Substitutions in a nanobody against the protease Prp

The target is Prp, a ribosomal processing cysteine protease from Anaerococcus. The nanobody is modelled against a site made of a helix, the loop that follows it and an adjoining strand.

Target sequence: MINVDLLIKEGRTVGYEIRGHADFAEHGTDIVCSAVTILAYTCINTLDKYVTDVDFIDDGDILKLKTCENSKEVDVVFDYFETGIQTLLGNYSDYVKLNYKET

Starting nanobody: EVQLVESGGGLVQPGGSLRLSCAASGFNFQNKAMSWVRQAPGKGLEWIGRILVVGLTDYNPSLESLVTISRDNSKNTLYLQMNSLRAEDTATYYCARLKGGNAYEPPLIGMDVWGQGTTVTVSS

A model of the two together, with the target as the first chain:
């Protein structure tokens, strides 16, 4: 089970935390891990184009991204990421969970 | 103090290969996109390519077959591998840090910290 937590502050998405992505590298399940990973990495690289500083950590167990900067561009970047995870849930809900955490 | 220091330059024969290094200090290297730029004697700056925060490289199309950019975040080091070198590749090679928020900027303007450069001479 891959757990995707969207970090919410004052009604806006400010980051994510992703856990369990390494546990799904089993035969036939690497498609889900790869899909979550590309969505997460694309989010990081795109966000970096629109914010002064990105705060990114990948320690092998947890992938974290956050920013303190607010803009319409940042909102769209995180909306794309959220929509990508929701699209994945349409066929892979047994392997991916999306949660929202107030921070 | 934010600092970039290039090394590995020198004299190489045509057709040879060389790997340049760029040691970074004073900032969180893993969170920044990085770039290589060169300047041939008497010429302007020429963008070589960049490496993003995670895993993706993007090259000047005219140089793409000759160069490879990589990074080692555990050593705070950026690399430029150059192959099949020609006399026209003689230049001072600079590493540079890309500033965040550069979506609307021309390629060379988005670089906020530069190294001192390392000189590569391709000659018989």
């Amino acid at each position: 089970m891959i757990n995707v937590d969207l970090l919410i502050k004052e009604g806006r998405t400010v980051g994510y935390e992703i856990r369990g992505h390494a546990d799904f590298a089993e035969h036939g399940t690497d498609i889900v891990c790869s899909a979550v990973t590309i969505l997460a990495y694309t989010c990081i690289n795109t966000l970096d184009k629109y914010v002064t500083d990105v705060d990114f950590i990948d320690d092998g167990d947890i992938l974290k991204l956050k920013t303190c900067e607010n803009s319409k561009e940042v909102d769209v970047v995180f909306d794309y990421f959220e929509t990508g995870i929701q699209t994945l849930l349409g066929n892979y809900s047994d392997y991916v969970k999306l949660n929202y955490k107030e921070t | 103090e934010v600092q970039l220091v290039e090394s590995g330059g020198g004299l190489v024969q045509p057709g040879g290969s060389l790997r340049l290094s760029c040691a970074a200090s004073g900032f969180n290297f893993q969170n920044k996109a990085m770039s290589w730029v060169r300047q041939a004697p008497g010429k302007g700056l020429e963008w070589i390519g960049r490496i993003l925060v995670v895993g993706l490289t993007d090259y000047n199309p005219s140089l793409e077959s000759l160069v490879t950019i990589s990074r080692d975040n555990s050593k705070n080091t950026l690399y430029l591998q150059m192959n099949s070198l020609r006399a026209e590749d003689t230049a001072t090679y600079y590493c540079a840090r890309l500033k965040g928020g550069n979506a609307y900027e021309p390629p060379l303007i988005g670089m906020d910290v530069w190294g001192q450069g390392t000189t590569v001479t391709v000659s018989s």

All structures and binding outcomes described here come from computation, not from measurement. Residues are numbered sequentially along each chain, without an antibody numbering scheme.

On the target, the helix presents Tyr41, Ile44, Asn45, Asp48, Lys49 and Tyr50, the loop runs from Val51 to Val54, and the strand from Asp55 to Asp58. Of the nanobody's binding loops, CDR1 starts beside the target's loop and strand, CDR2 lies against the helix, and CDR3 meets the helix's end. Each variant is built on the running best and compared with it.

1. N102T, in CDR3, ranks about the same as the starting design, which stays the running best. Asparagine and threonine make the same backbone hydrogen bond to target Lys49, so the side chain probably matters little to this contact.

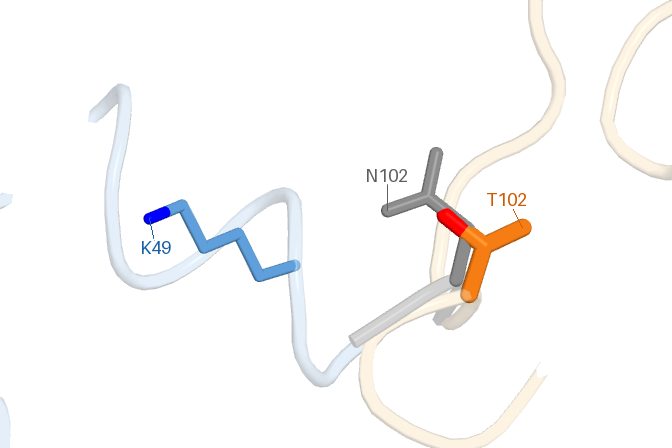
N102T beside target Lys49, with the old side chain in gray, the new one in orange and the target in blue. Only one of the repeated predictions is pictured each time, with dashes for its possible hydrogen bonds; only those that persist from model to model count as bonds in the text.

2. G55I, in CDR2, is predicted to boost binding. Glycine has no lasting contact with the target, whereas isoleucine reaches target Tyr41. Covering an aromatic ring with a branched hydrocarbon side chain is a likely source of the gain. G55I is carried forward.

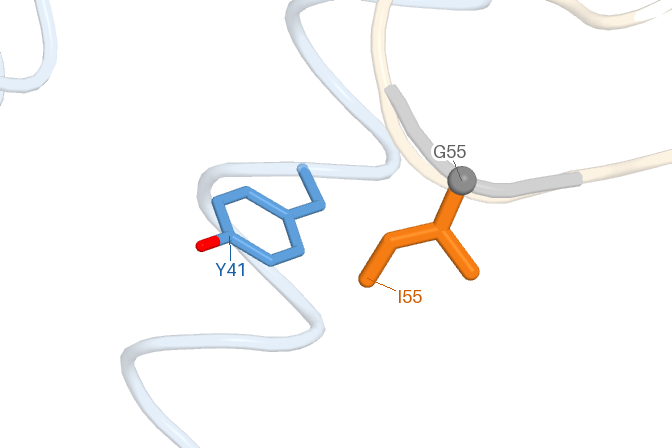
G55I with target Tyr41.

3. With L52M, also in CDR2, predicted affinity increases. Leucine and methionine both rest against target Asn45, so the contacts do not explain the difference, although the unbranched, flexible methionine may settle there more easily. This variant becomes the running best.

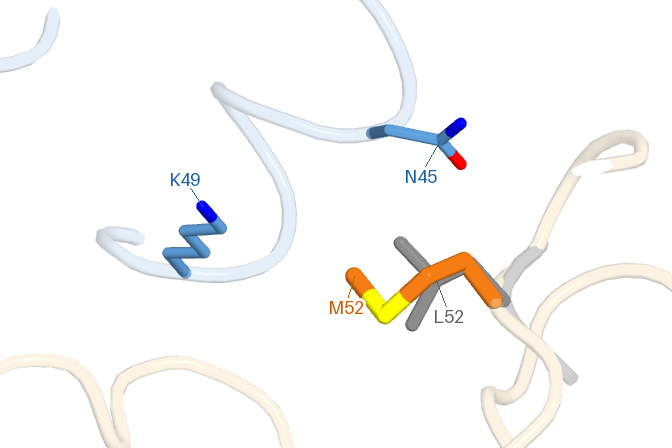
L52M with target Asn45 and Lys49.

4. A103P, in CDR3, ranks worse. Proline still lies against target Lys49 and Tyr50, but alanine's backbone hydrogen bond to Lys49 is gone. Proline has no amide hydrogen and restricts the backbone, which may unsettle the loop. Binder Tyr104 also leaves target Tyr50, and binder Lys32 loses its salt bridge to target Asp53.

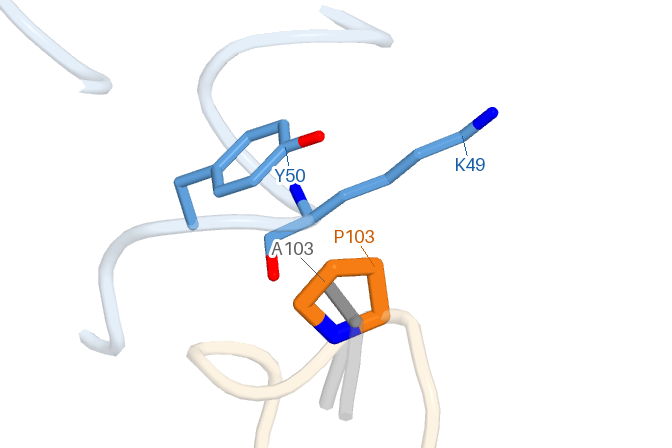
A103P with target Lys49 and Tyr50.

5. Predicted affinity is lower with V54R in CDR2. Arginine keeps valine's contacts with target Tyr41, Ile44, Asn45 and Phe56, adding a hydrogen bond to Tyr41 and a salt bridge to Asp58. Binder Gln30, however, loses its bond to the backbone of target Phe56. Fitting a long, charged side chain into this hydrophobic patch may cost more than the new bonds repay.

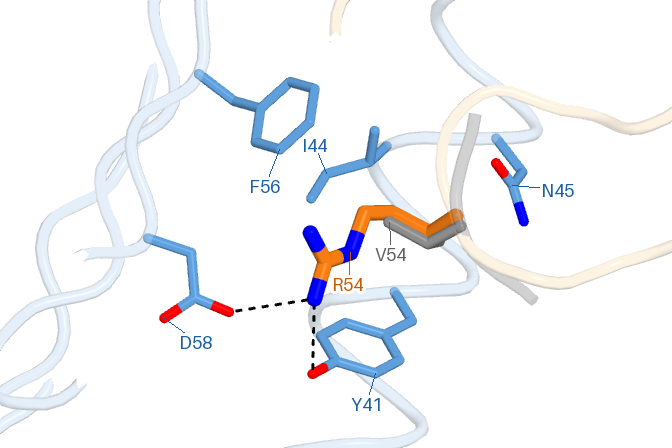
V54R with target Tyr41, Ile44, Asn45, Phe56 and Asp58.

6. G101L, in CDR3, ranks far worse. The backbone hydrogen bonds to target Asp48 and Val51 survive, and leucine adds contact with Tyr50 and Val51, while binder Tyr104 loses a hydrogen bond to target Glu73. These changes hardly account for so large a drop. Glycine may allow a backbone shape that is strained in other residues.

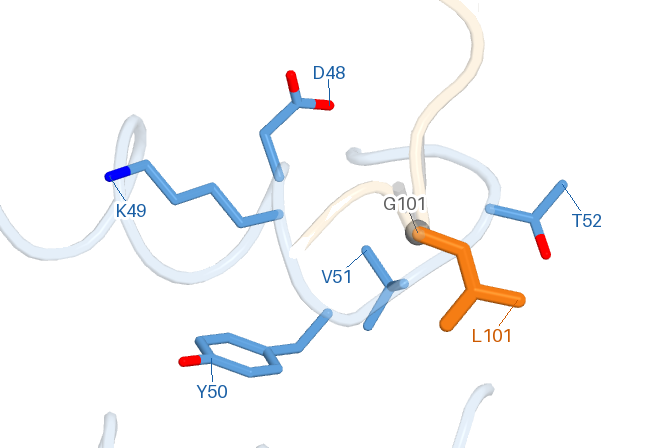
G101L with the target stretch from Asp48 to Thr52.

7. G101Y is predicted to diminish binding sharply. Tyrosine trades glycine's backbone bonds to target Asp48 and Val51 for a backbone bond and side-chain contact with Lys49. Binder Asn102 and Ala103 lose their own bonds to that lysine, suggesting that the ring forces CDR3 to sit differently on the helix end.

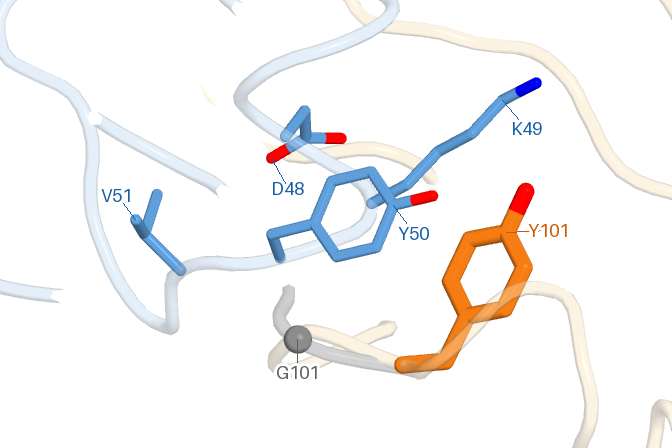
G101Y with target Asp48, Lys49, Tyr50 and Val51.

8. N31S+V53I ranks better. In CDR1, serine bonds to the backbone of target Phe56, where asparagine bonded to target Val54. Binder Asn28 now also bonds to Phe56, and binder Gln30 moves along the strand to target Ile57 and Asp58. In CDR2, isoleucine keeps valine's contacts with target Ile44, Asn45 and Asp48 and extends to Phe56. Binder Met52 and Asn102 lose contacts with the helix. A closer match to the strand, fuller hydrophobic packing or both could explain the gain, and the two substitutions are carried forward together.

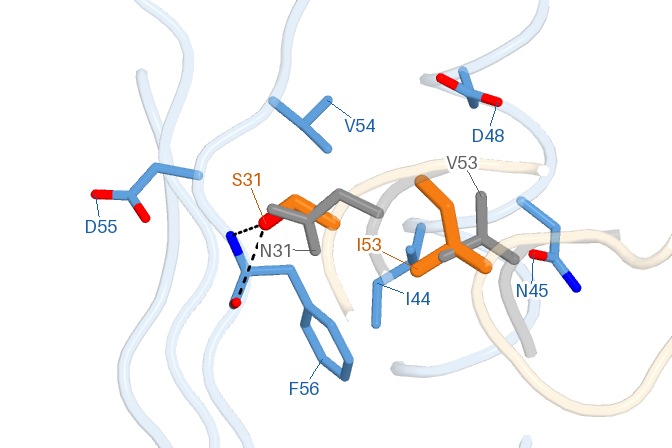
N31S+V53I with target Ile44, Asn45, Asp48, Val54, Asp55 and Phe56.

9. Predicted affinity decreases with S31T. Threonine retains a hydroxyl but only grazes target Val54 and Phe56, without serine's hydrogen bond. Binder Asn28 loses its bond too, and binder Gln30 slips back from target Ile57 and Asp58 to Phe56. The extra methyl group probably interferes with a close approach to the strand.

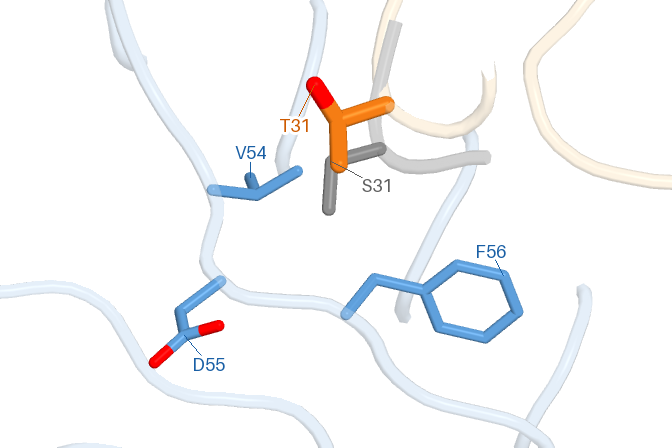
S31T with target Val54, Asp55 and Phe56.

10. K32N+G101Y ranks far worse. Neutral asparagine cannot keep lysine's salt bridge to target Asp53, although binder Lys99 takes up that partner. Tyrosine gives up the backbone bonds to target Asp48 and Val51, and binder Gly100 loses its bond to target Thr52. Since G101Y was already very costly alone, the share due to K32N is unclear.

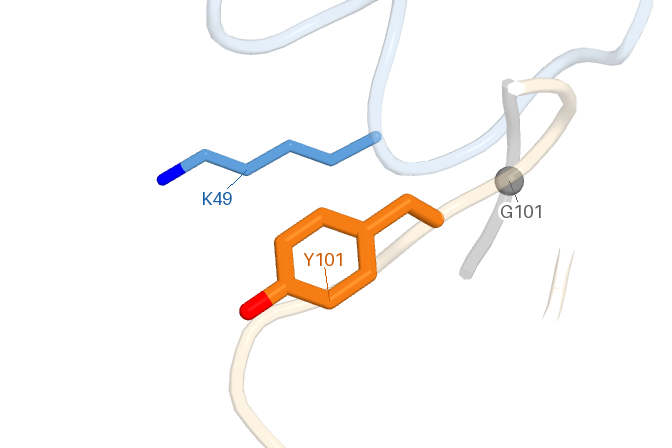
G101Y near target Lys49, with the old binder laid onto the new pose.

11. Q30S+A103P is predicted to diminish binding. Glutamine lies against target Ile57 and bonds to the backbone of Asp58, while the shorter serine merely brushes Phe56. Proline keeps alanine's contact with target Lys49 and adds Tyr50, but binder Asn28, Gly100 and Tyr104 lose hydrogen bonds. Either substitution may contribute, and proline has already ranked worse alone.

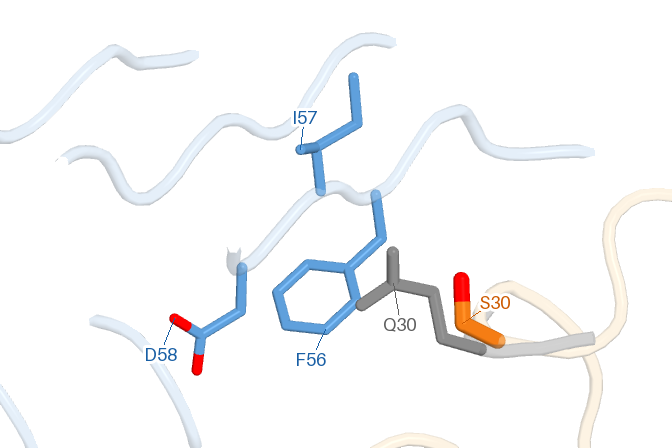
Q30S with target Phe56, Ile57 and Asp58.

12. For K32H+I53F, predicted affinity is much lower. Histidine, shorter than lysine and mostly uncharged, forms no salt bridge with target Asp53. Phenylalanine keeps isoleucine's contacts and adds target Val54, yet binder Asn28 and Tyr104 lose hydrogen bonds. The missing charge and crowding by the ring are both plausible causes that this variant cannot separate.

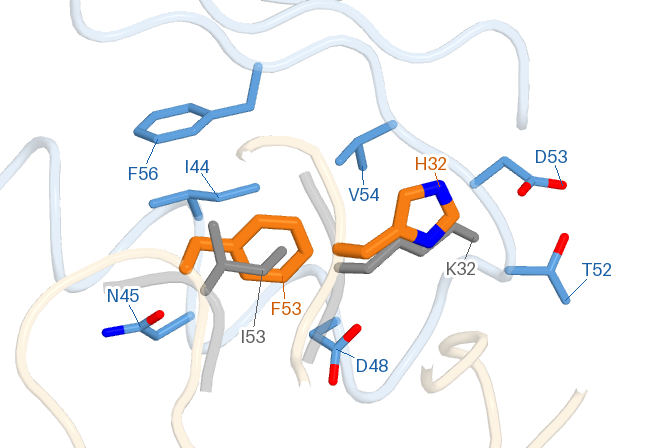
K32H+I53F with target Ile44, Asn45, Asp48, Asp53, Val54 and Phe56.

13. N102T, now made on the current running best, leaves predicted affinity essentially unchanged and is not kept. Asparagine only skims target Lys49 here, and threonine makes no lasting contact, as fits a side chain with little role at the interface.

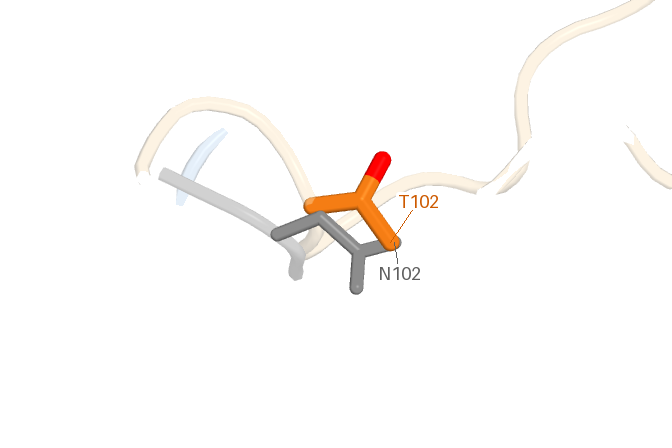
N102T, with no target residue near enough to be drawn.

14. K32Y+Y104M ranks worse. Tyrosine at binder position 32 replaces the salt bridge to target Asp53 with a glancing contact. Methionine at 104 loses both the hydrogen bond and the packing that tyrosine had with target Tyr50. Each substitution removes a specific interaction, so neither can be singled out.

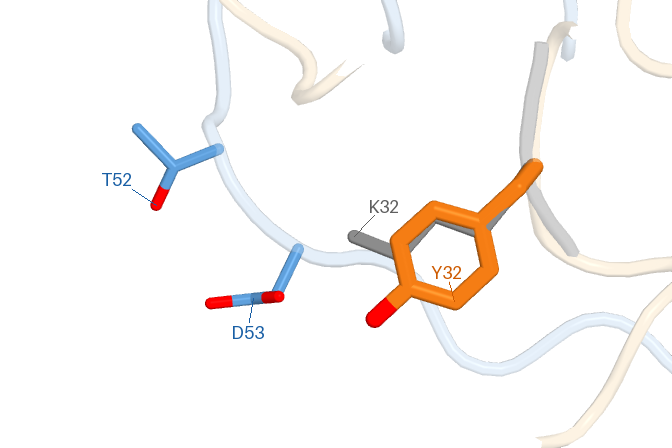
K32Y with target Thr52 and Asp53.

15. L56I, in CDR2, ranks about level with the running best and is not carried forward. Both isomers make only marginal contact with target Asn45, so moving the branch point probably changes little at this edge of the interface.

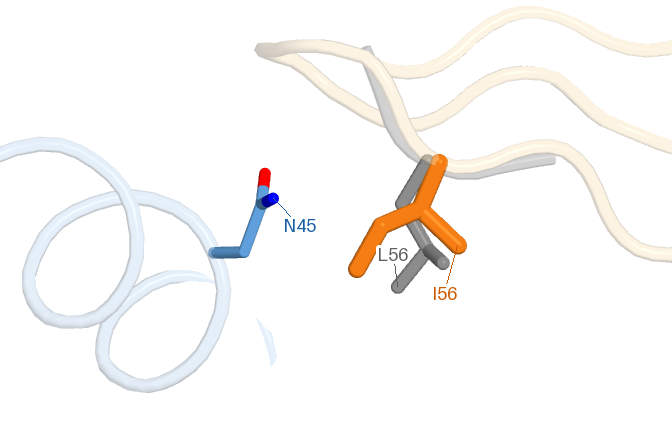
L56I with target Asn45.

16. With G101W, predicted affinity decreases steeply. Tryptophan hydrogen-bonds to target Asp48 and leans on Lys49, but glycine's backbone pairing with Asp48 and Val51 disappears. Binder Gly100, Ala103 and Tyr104 lose interactions as well. New side-chain contacts seem a poor exchange for the close fit that glycine permits.

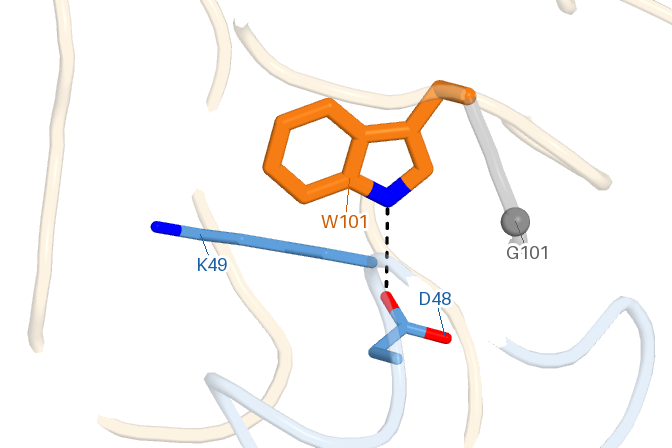
G101W near target Asp48 and Lys49, with the old binder laid onto the new pose.

17. S31F ranks far worse. Phenylalanine has no hydroxyl to bond to the backbone of target Phe56, and binder Asn28 and Gln30 also lose their hold on the strand. Binder Arg50 ends up near target Lys49, bringing like charges together. As with threonine, added bulk appears to displace CDR1.

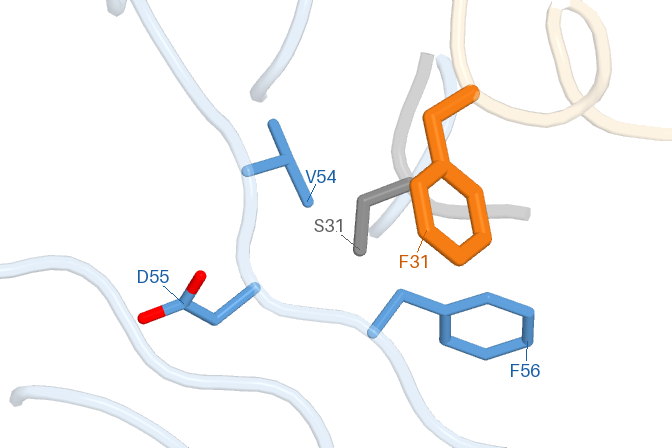
S31F with target Val54, Asp55 and Phe56.

18. Predicted affinity is lower with N28Y in CDR1. Tyrosine preserves the hydrogen bond to the backbone of target Phe56, but binder Gln30 loses target Ile57 and Asp58. The ring may disturb its neighbour, and the backbone bonds that CDR3 regains with target Lys49 apparently do not compensate.

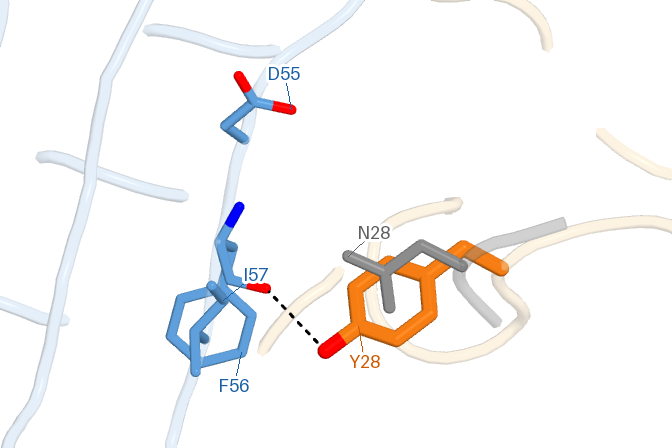
N28Y with target Asp55, Phe56 and Ile57.

19. V54L, in CDR2, is predicted to diminish binding greatly. Leucine keeps valine's contacts with target Tyr41, Asn45 and Phe56 and adds Ile44. Binder Tyr104 loses its hydrogen bond to target Tyr50, but that also happens in variants that rank level, so the contacts do not explain the drop. Together with V54R, the result suggests a space suited to compact valine.

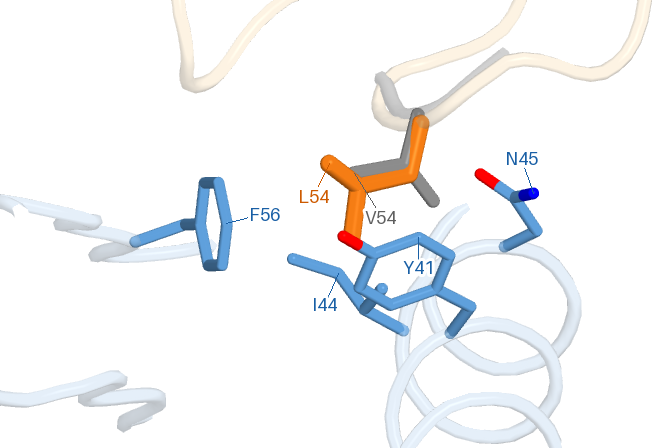
V54L with target Tyr41, Ile44, Asn45 and Phe56.

The best design overall is variant 8, which carries N31S+L52M+V53I+G55I. It ranks far better than the starting nanobody, and its interface is predicted with confidence.

Final nanobody: EVQLVESGGGLVQPGGSLRLSCAASGFNFQSKAMSWVRQAPGKGLEWIGRIMIVILTDYNPSLESLVTISRDNSKNTLYLQMNSLRAEDTATYYCARLKGGNAYEPPLIGMDVWGQGTTVTVSS

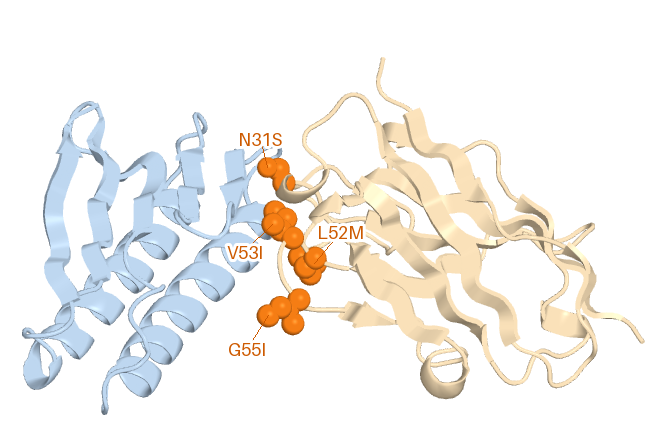
The final complex, with the target in pale blue, the binder in pale orange and the side chains of N31S+L52M+V53I+G55I as orange spheres.

Against the hydrophobic patch of target Tyr41, Ile44 and Phe56, the predictions favor modestly sized, branched side chains in CDR2: Ile53, Val54 and Ile55, with Met52 alongside. Along the target's strand they favor polar CDR1 residues that can bond to its backbone, namely Asn28, Gln30 and a small Ser31, plus a positive Lys32 facing target Asp53. At the helix end they favor a close backbone approach by binder Gly100 and Gly101, with binder Ala103 and Tyr104 against target Lys49 and Tyr50. Support for binder positions 30, 32, 53 and 104 is less direct, since they change only in combined substitutions, and position 100 is never varied.

The predictions disfavor bulky replacements for binder Gly101, larger residues at 28 and 31, longer side chains at 54 and proline at 103, while conservative changes at 56 and 102 make little difference. Extra contacts alone are a poor guide at this site: added bulk is favored only where it seems to fit without disturbing the hydrogen bonds to the target's backbone.